Target, a plasmid stabilization system protein from Rhodobacterales (possibly a single domain of it): MKVIITQTAEDSLEEIYRYKCEYSVAHADDFLSNIYAFTTDNLSVFPRLGRVYNPERGLFRLIYAKAFNIYYTIREQEVFVLFIIDGSISLNQELADPKVPLPEF

Starting binder, a 123-residue nanobody (VHH): QVQLVESGGGMVQPGGSLRLSCAASGFTVSDSDMHWVRRAPGKGPEWVSTIYGDGGSTYYADSVKGRFTISRDNAKNTLYLQMNSLKPEDTALYYCAKISYDDDDGGYIKAYWGQGTQVTVSS

Folding the sequences together gives this model.
Amino acid sequence: MKVIITQTAEDSLEEIYRYKCEYSVAHADDFLSNIYAFTTDNLSVFPRLGRVYNPERGLFRLIYAKAFNIYYTIREQEVFVLFIIDGSISLNQELADPKVPLPEF
Amino acid sequence: QVQLVESGGGMVQPGGSLRLSCAASGFTVSDSDMHWVRRAPGKGPEWVSTIYGDGGSTYYADSVKGRFTISRDNAKNTLYLQMNSLKPEDTALYYCAKISYDDDDGGYIKAYWGQGTQVTVSS
Repeated sequence: MKVIITQTAEDSLEEIYRYKCEYSVAHADDFLSNIYAFTTDNLSVFPRLGRVYNPERGLFRLIYAKAFNIYYTIREQEVFVLFIIDGSISLNQELADPKVPLPEF
Repeated sequence: QVQLVESGGGMVQPGGSLRLSCAASGFTVSDSDMHWVRRAPGKGPEWVSTIYGDGGSTYYADSVKGRFTISRDNAKNTLYLQMNSLKPEDTALYYCAKISYDDDDGGYIKAYWGQGTQVTVSS
């Protein structure tokens, strides 16, 4: 199944990358490479690996490294990754609120 | 130790049926999310179906929806895939899979696979 990393997912991942670079650029680079591979390799073979997070919005959540929440949806046999959020500073309540719009994809 | 053994593959004509089995040991099938994945000749792995351990909800790829049924038998600790109305494009090596987290290494996923069972659909 094709996995599409949306611009909003790229933007959210860049925020994580920036603050990790404050501690180590090498570890930040490894994190980026590893979470991309984890997301695309697993969701292309196991699109239902993530659990339903918000059924009204069709959102799934997959957790990476116990802390990073990968939010995605499945449409027309494609996986759309919408956000990657550091769960230690999570905004999960906002994504569950039906009044908060999801990004276009 | 986790072990998965697929069986029930074979040769069948288009429109035919097969039932695949996945005998599991080292864990309880009904407590686990279980998956069927296939690999067609010259292609990468393709997701077929999932059954969640939690509540037993089932999901299917659009290409097999309405033709294939995933199920399990808790007494036999076995996962099944009933395949009806088979098409030449269903020709593949079929695997069952169990996925688990490895907490010791920062939460990476470990996939357990069987050796697969061959399904060949040809006229």

The site on the target comprised a largely hydrophobic patch (Phe38, Val45, Phe46 and Leu49), the basic residues Arg48 and Arg51, and a strand running from Leu62 to Tyr64, followed by loop residues Ala65 and Lys66. In the starting complex, the binder's CDR1 and CDR2 met the arginines, while CDR3 reached the strand and loop. Side chains from the framework, CDR1 and CDR3 surrounded target Phe46.

Residues are numbered sequentially along each chain, not by an antibody convention. All structures and binding effects were computed, and experiments might show otherwise. Each candidate was compared with its parent sequence, the best design at that point.

## Candidate 1

The binder bearing D33T and H35I was predicted to bind far worse than the parent sequence. In CDR1, Asp33 had formed a salt bridge with target Arg51, and His35 had rested against target Phe46. The variant could not be placed reliably. Threonine cannot supply the charge for that bridge, although either substitution may have been responsible.

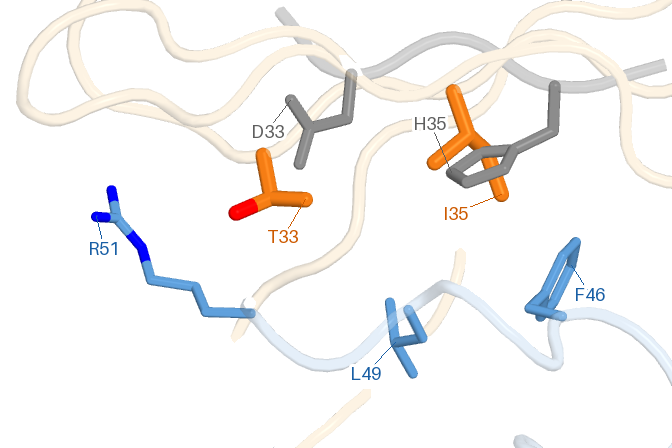
Binder substitutions H35I and D33T near target Phe46, Leu49 and Arg51, with old side chains gray, new ones orange and target residues blue. These views use one predicted model apiece and draw its polar contacts as dashes; the text goes by what most predictions agree on, which may be fewer bonds.

## Candidate 2

Bearing I99V and D103P in CDR3, the binder was predicted to bind more strongly. The smaller Val99 still contacted target Phe46 and Leu49. Position 103 switched from target Lys66 to Ile63, and binder Tyr101 gained contact with target Leu49. Proline restricts the backbone and may have settled the loop against the strand. Both substitutions were carried forward.

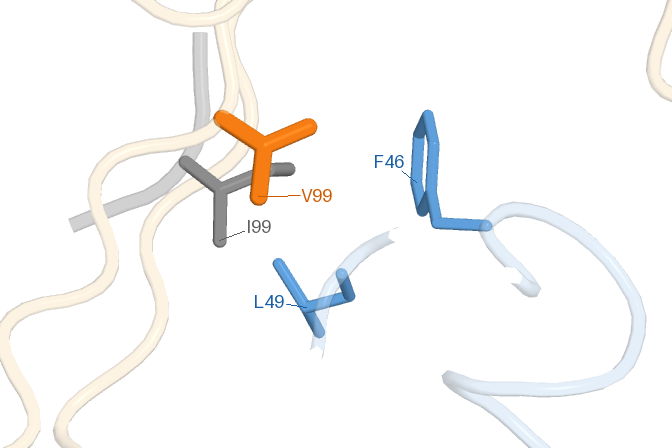
Binder substitution I99V beside target Phe46 and Leu49.

## Candidate 3

With D33Q, Y59D, A97I and Y101H in place, modelled binding was much weaker than for the parent sequence. Binder Asp33, Tyr59 and Ala97 had engaged target Arg51, Arg48 and Phe46, respectively. Binder Tyr101 had lain against target Leu49 and Leu62 while hydrogen bonding to the Ile63 backbone. No dependable binding mode emerged, so the loss could not be traced to one position.

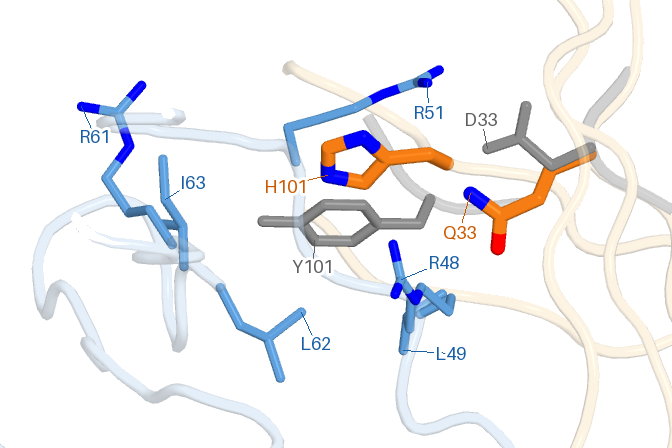
Binder substitutions Y101H and D33Q, overlaid on the parent pose, with target Leu49, Arg51, Leu62 and Ile63.

## Candidate 4

For the Y59D and Y101V variant, computed affinity fell steeply. The substitutions removed the aromatic rings that had met target Arg48 and target Leu49 and Leu62, and the resulting pose was uncertain. Valine cannot reproduce tyrosine's reach, and an acid near the arginine evidently did not rescue the pair.

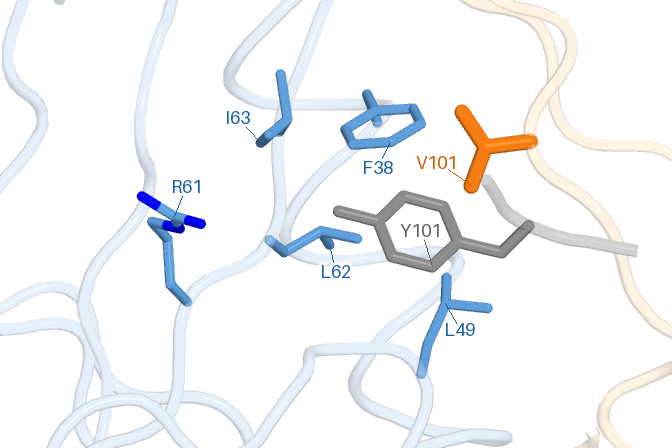
Binder substitution Y101V with target Phe38, Leu49, Leu62 and Ile63.

## Candidate 5

With D54R and Y101I, the binder was predicted to hold the target less firmly. CDR2 Asp54, paired with target Arg51 in the starting complex, had no stable contact in this parent, and arginine made none either. Binder Ile101 only grazed target Leu62 and Ile63, without the hydrogen bond. Binder Pro103 and Trp113 also lost target Ile63 and Val45, respectively, suggesting that the disturbance spread.

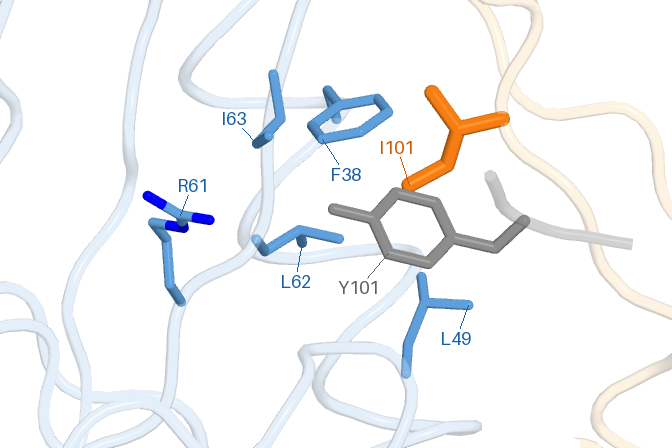
Binder substitution Y101I with target Phe38, Leu49, Leu62 and Ile63.

## Candidate 6

The binder bearing V99I and P103G adhered less well than the parent sequence in the prediction. Ile99 reached target Phe46 and Leu49 just as valine had. Gly103, however, gave up target Ile63, and binder Tyr101 lost target Leu62. Exchanging a rigid residue for a very flexible one plausibly loosened CDR3.

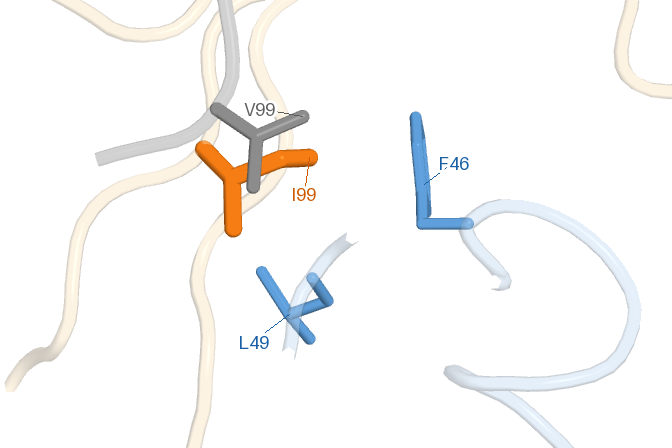
Binder substitution V99I beside target Phe46 and Leu49.

## Candidate 7

Bearing Y52K and Y101R, the binder was expected to bind much less strongly. CDR2 Tyr52 had packed against target Arg48 and hydrogen bonded to its backbone, whereas lysine scarcely reached it. Binder Arg101 left the strand and merely brushed target Leu49, Gly50 and Arg51, and binder Pro103 lost target Ile63. Flexible cations were probably a poor match for an already basic surface.

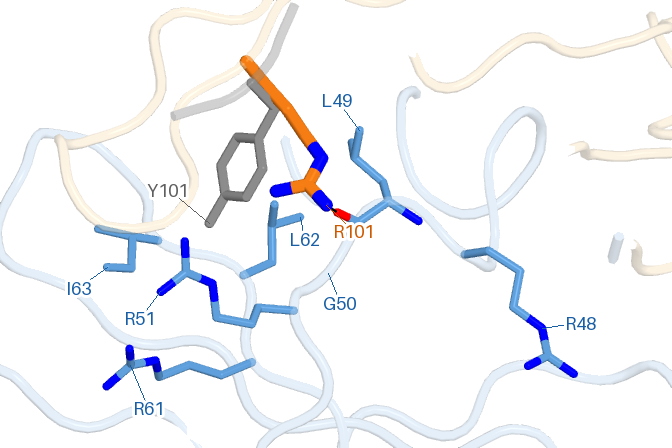
Binder substitution Y101R with target Leu49, Gly50, Arg51, Leu62 and Ile63.

## Candidate 8

With Y52Q and Y59E in place, predicted binding was far weaker. Both CDR2 tyrosines had leaned on target Arg48, and without them no reliable complex was obtained. That arginine may be better served by flat aromatic surfaces than by flexible polar chains, even one of opposite charge.

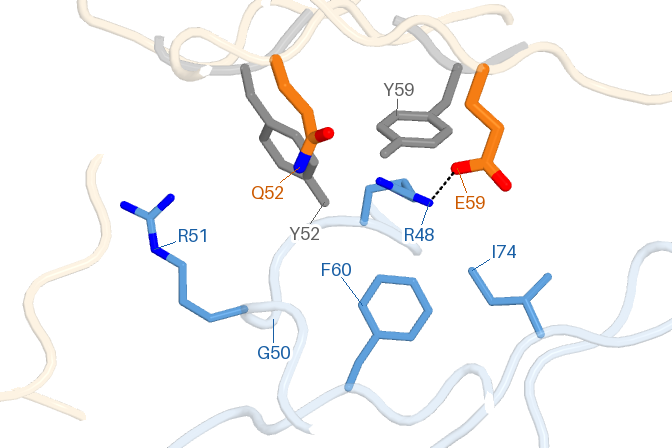
Binder substitutions Y52Q and Y59E near target Arg48, Gly50 and Arg51.

## Candidate 9

The Y52F and I109M variant showed a large decrease in computed affinity. Lacking the hydroxyl, binder Phe52 made no hydrogen bond to target Arg48 and lay against Arg51 instead. In CDR3, Met109 retained target Phe38 and Asn42 but not Leu49. Elsewhere, binder Tyr101 lost target Leu49, Pro103 moved from target Ile63 to Lys66, and Gly106 lost its backbone hydrogen bond with target Ala65. Two conservative substitutions thus appeared to shift much of CDR3.

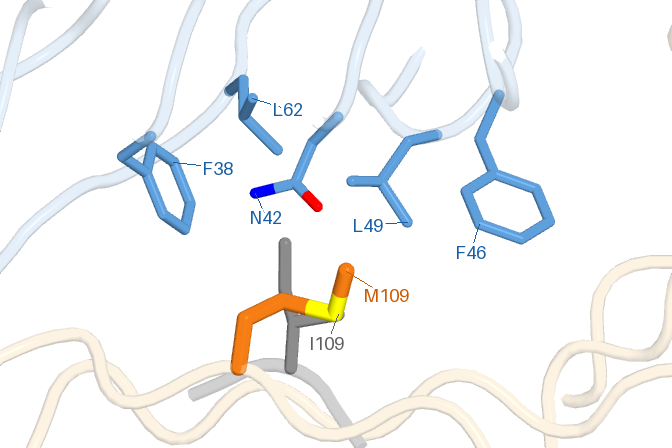
Binder substitution I109M with target Phe38, Asn42 and Leu49.

## Candidate 10

With T50V and I109V, the modelled binder held the target more firmly. CDR2 Val50 kept threonine's contact with target Arg48, and Val109 kept isoleucine's contacts with target Phe38, Asn42 and Leu49. Binder Tyr52 gained target Arg51, while binder Pro45, Trp47 and Val99 lost target Val45, Met1 and Leu49, respectively. Valine may suit the aliphatic stem of arginine, but the contacts did not clearly explain the gain. This candidate became the parent sequence.

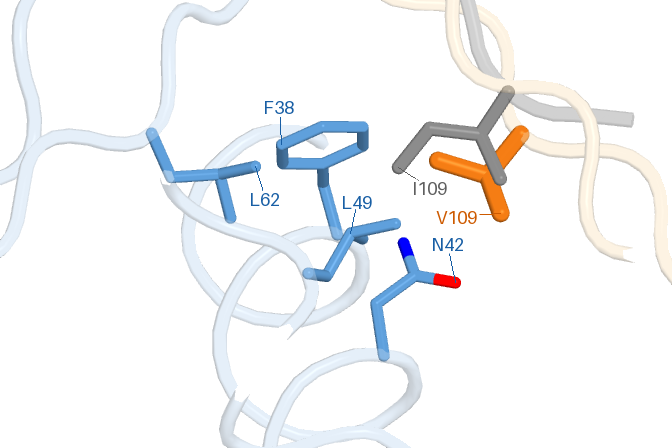
Binder substitution I109V with target Phe38, Asn42, Leu49 and Leu62.

## Candidate 11

The binder bearing Y52S and G106Y was predicted to bind worse than the parent sequence. Ser52 reached neither target Arg48 nor Arg51, and binder Asp54 lost its salt bridge to the latter, which had returned in this parent. In CDR3, Tyr106 lay against target Ala65 and Lys66 in place of glycine's backbone hydrogen bond to Ala65. The added packing apparently did not offset these losses.

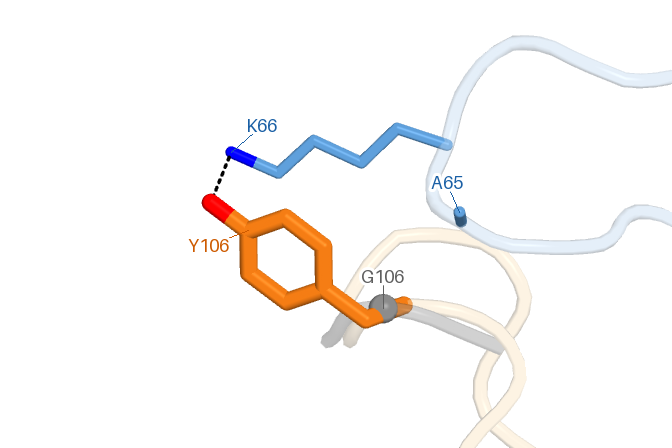
Binder substitution G106Y beside target Ala65 and Lys66.

## Candidate 12

Bearing V99L and Y101V, the binder bound much less strongly in the model. Leu99 touched target Leu49 as well as Phe46, and framework residues Val37 and Pro45 picked up target Phe46 and Val45. However, binder Val101 kept none of tyrosine's contacts, and Pro103 lost target Ile63. More contact with the hydrophobic patch seemed no substitute for a hold on the strand.

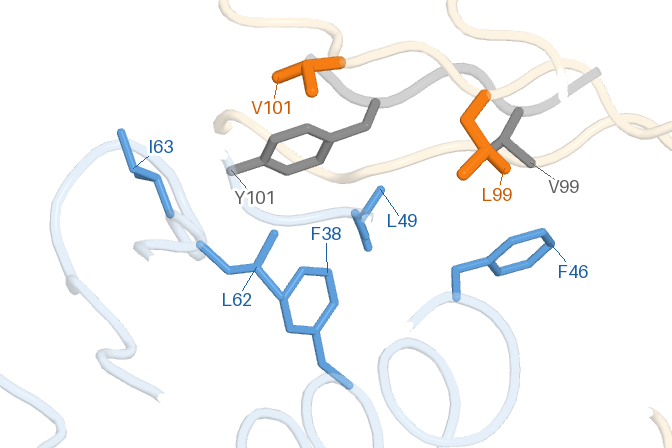
Binder substitutions Y101V and V99L with target Phe46, Leu49, Leu62 and Ile63.

## Candidate 13

With H35P and Y101F in place, binding was predicted to be far weaker. Binder Pro35 still met target Phe46, but Ala97 no longer did. Phe101 lay against target Phe38 and Ile63 instead of the two leucines and made no hydrogen bond. Binder Pro103 lost target Ile63, although Tyr52 gained a bond to the target Gly50 backbone. The missing hydroxyl, backbone strain from proline, or both could account for the decline.

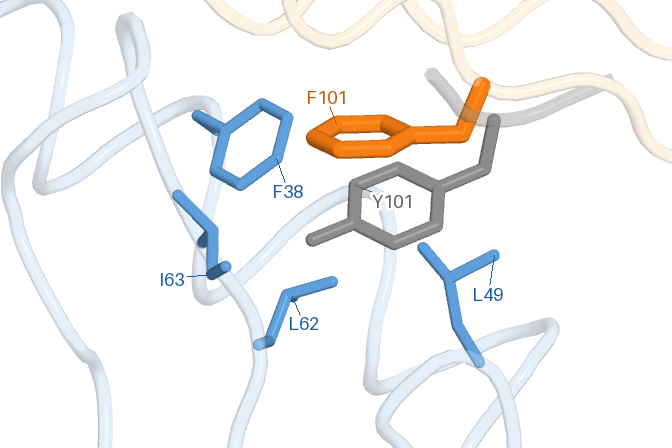
Binder substitution Y101F with target Phe38, Leu49, Leu62 and Ile63.

## Candidate 14

For the CDR3 variant S100D, D104Y, G106D and K110P, computed affinity increased. Positions 100 and 110 had no persistent target contact before or after, and position 104 only skimmed target Lys66 in both forms. Asp106 brushed target Ala65 without glycine's backbone hydrogen bond. These contacts did not explain the improvement, which may have reflected a stiffer loop or a more negative charge near a basic site. All four substitutions were retained, and in the new parent sequence binder Pro103 shared a backbone hydrogen bond with target Lys66.

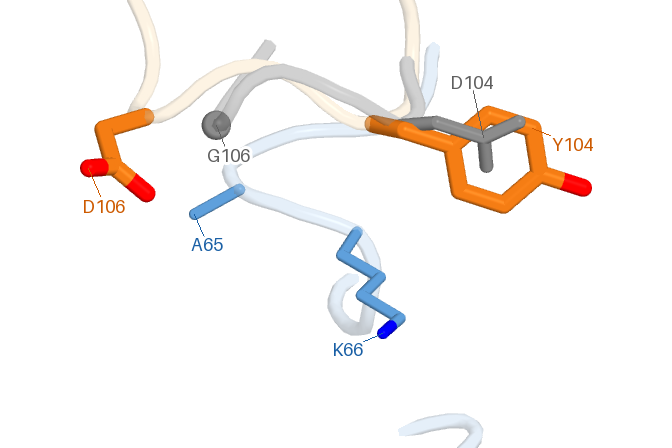
Binder substitutions G106D and D104Y beside target Ala65 and Lys66.

## Candidate 15

With V99I and P103S, the binder was expected to hold the target far less firmly. Ile99 added target Leu49 to its Phe46 contact, and binder Val37 gained Phe46, but binder Val109 lost Leu49. Ser103 only grazed target Lys66, forfeiting proline's backbone bond there and its packing against target Ile63. As in candidate 6, a less constrained loop was a plausible cause.

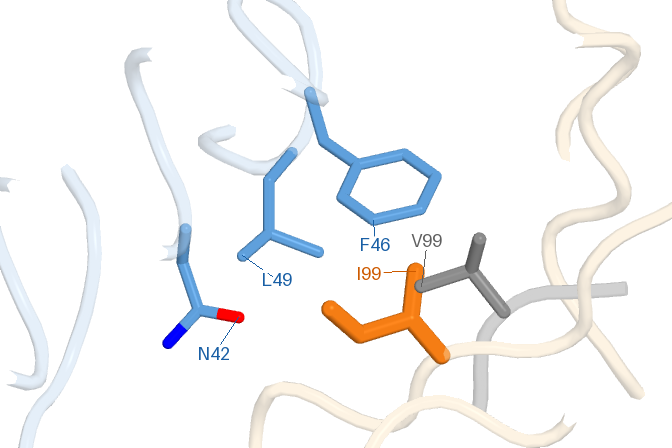
Binder substitution V99I with target Asn42, Phe46 and Leu49.

## Candidate 16

The binder bearing P103K and V109Y was predicted to adhere far worse than the parent sequence. Lys103 kept neither of proline's interactions. Tyr109 retained target Phe38, left Asn42 and Leu49, and hydrogen bonded to the target Ile63 backbone. Binder Tyr101 lost its own bond to that backbone and its contact with target Leu62, while Val99 gained target Leu49. The new ring may have competed with Tyr101 once the proline was gone.

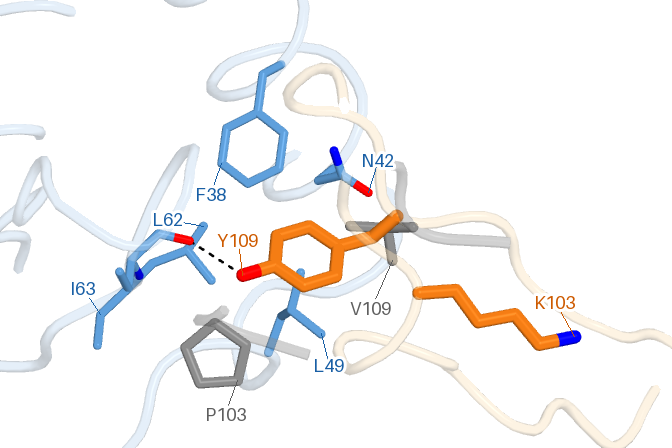
Binder substitutions V109Y and P103K with target Phe38, Asn42, Leu49, Leu62 and Ile63.

## Candidate 17

Bearing D33S, Y101G, D106S and G107D, the binder was modelled as binding much less strongly. Ser33 lost the salt bridge to target Arg51, and Gly101 lost all of tyrosine's contacts. Position 106 stayed marginal at target Ala65, while Asp107 settled against target Tyr64, which glycine had only skimmed. Binder Val99 gained target Leu49, but Pro103 lost its bond to target Lys66 and Val109 lost target Asn42. Removing two anchors probably outweighed the added packing.

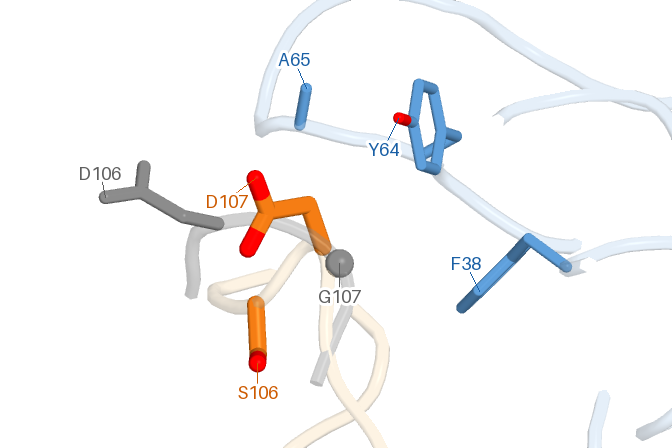
Binder substitutions G107D and D106S near target Phe38, Tyr64 and Ala65.

## Candidate 18

With V109Y and A111K in place, predicted binding was weaker than for the parent sequence. Tyr109 again kept target Phe38 and traded Asn42 and Leu49 for a bond to the target Ile63 backbone. CDR3 Lys111 preserved alanine's contact with target Phe46 and added a hydrogen bond to Asn42. Binder Val99 gained target Leu49, but Pro103 lost its bond to target Lys66, suggesting that the bulkier residues displaced the loop.

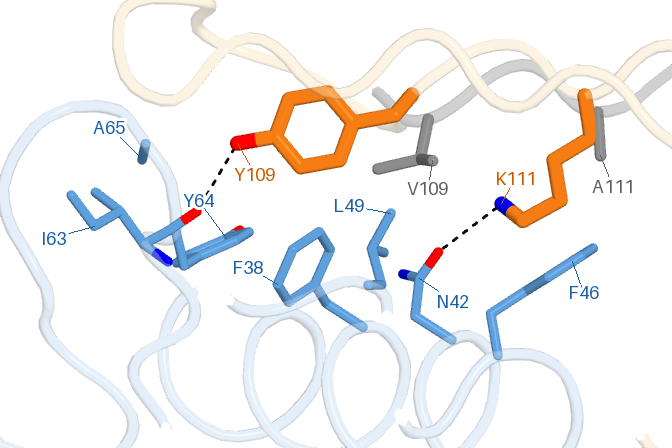
Binder substitutions V109Y and A111K with target Phe38, Asn42, Phe46, Leu49 and Ile63.

## Final design and interface preferences

Candidate 14 was the best design overall, carrying T50V, I99V, S100D, D103P, D104Y, G106D, I109V and K110P. It was predicted to bind far better than the starting nanobody, with moderate confidence in the modelled interface.

Final binder: QVQLVESGGGMVQPGGSLRLSCAASGFTVSDSDMHWVRRAPGKGPEWVSVIYGDGGSTYYADSVKGRFTISRDNAKNTLYLQMNSLKPEDTALYYCAKVDYDPYDDGYVPAYWGQGTQVTVSS

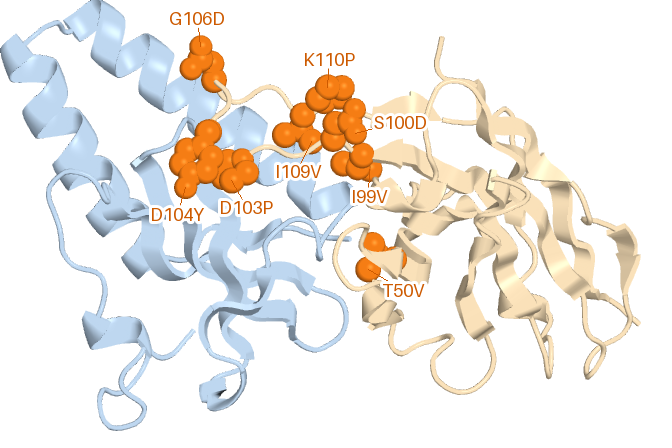
The final complex, with the target pale blue, the binder pale orange and side chains that differ from the start shown as orange spheres.

Every candidate combined substitutions, so preferences at single positions remain inferences. Around target Arg48 and Arg51, the predictions favored aspartate at binder position 33 and tyrosines at 52 and 59, supported by Trp47, Val50 and a less consistent salt bridge from Asp54. Along the target strand, they favored binder Tyr101, which combined packing against two leucines with a hydrogen bond to the Ile63 backbone, and a rigid Pro103. Every candidate that replaced Tyr52 or Tyr101 fared worse, even with phenylalanine.

On the hydrophobic patch, the predictions favored binder His35, Trp47 and Trp113 around target Phe46, together with the small residues Ala97, Val99 and Ala111, and a compact Val109 against target Phe38, Asn42 and Leu49. They disfavored designs that enlarged binder positions 99 or 109, neutralized Asp33, put an acid at 59, or gave up Pro103 or either hydrogen-bonding tyrosine, even when new contacts formed elsewhere.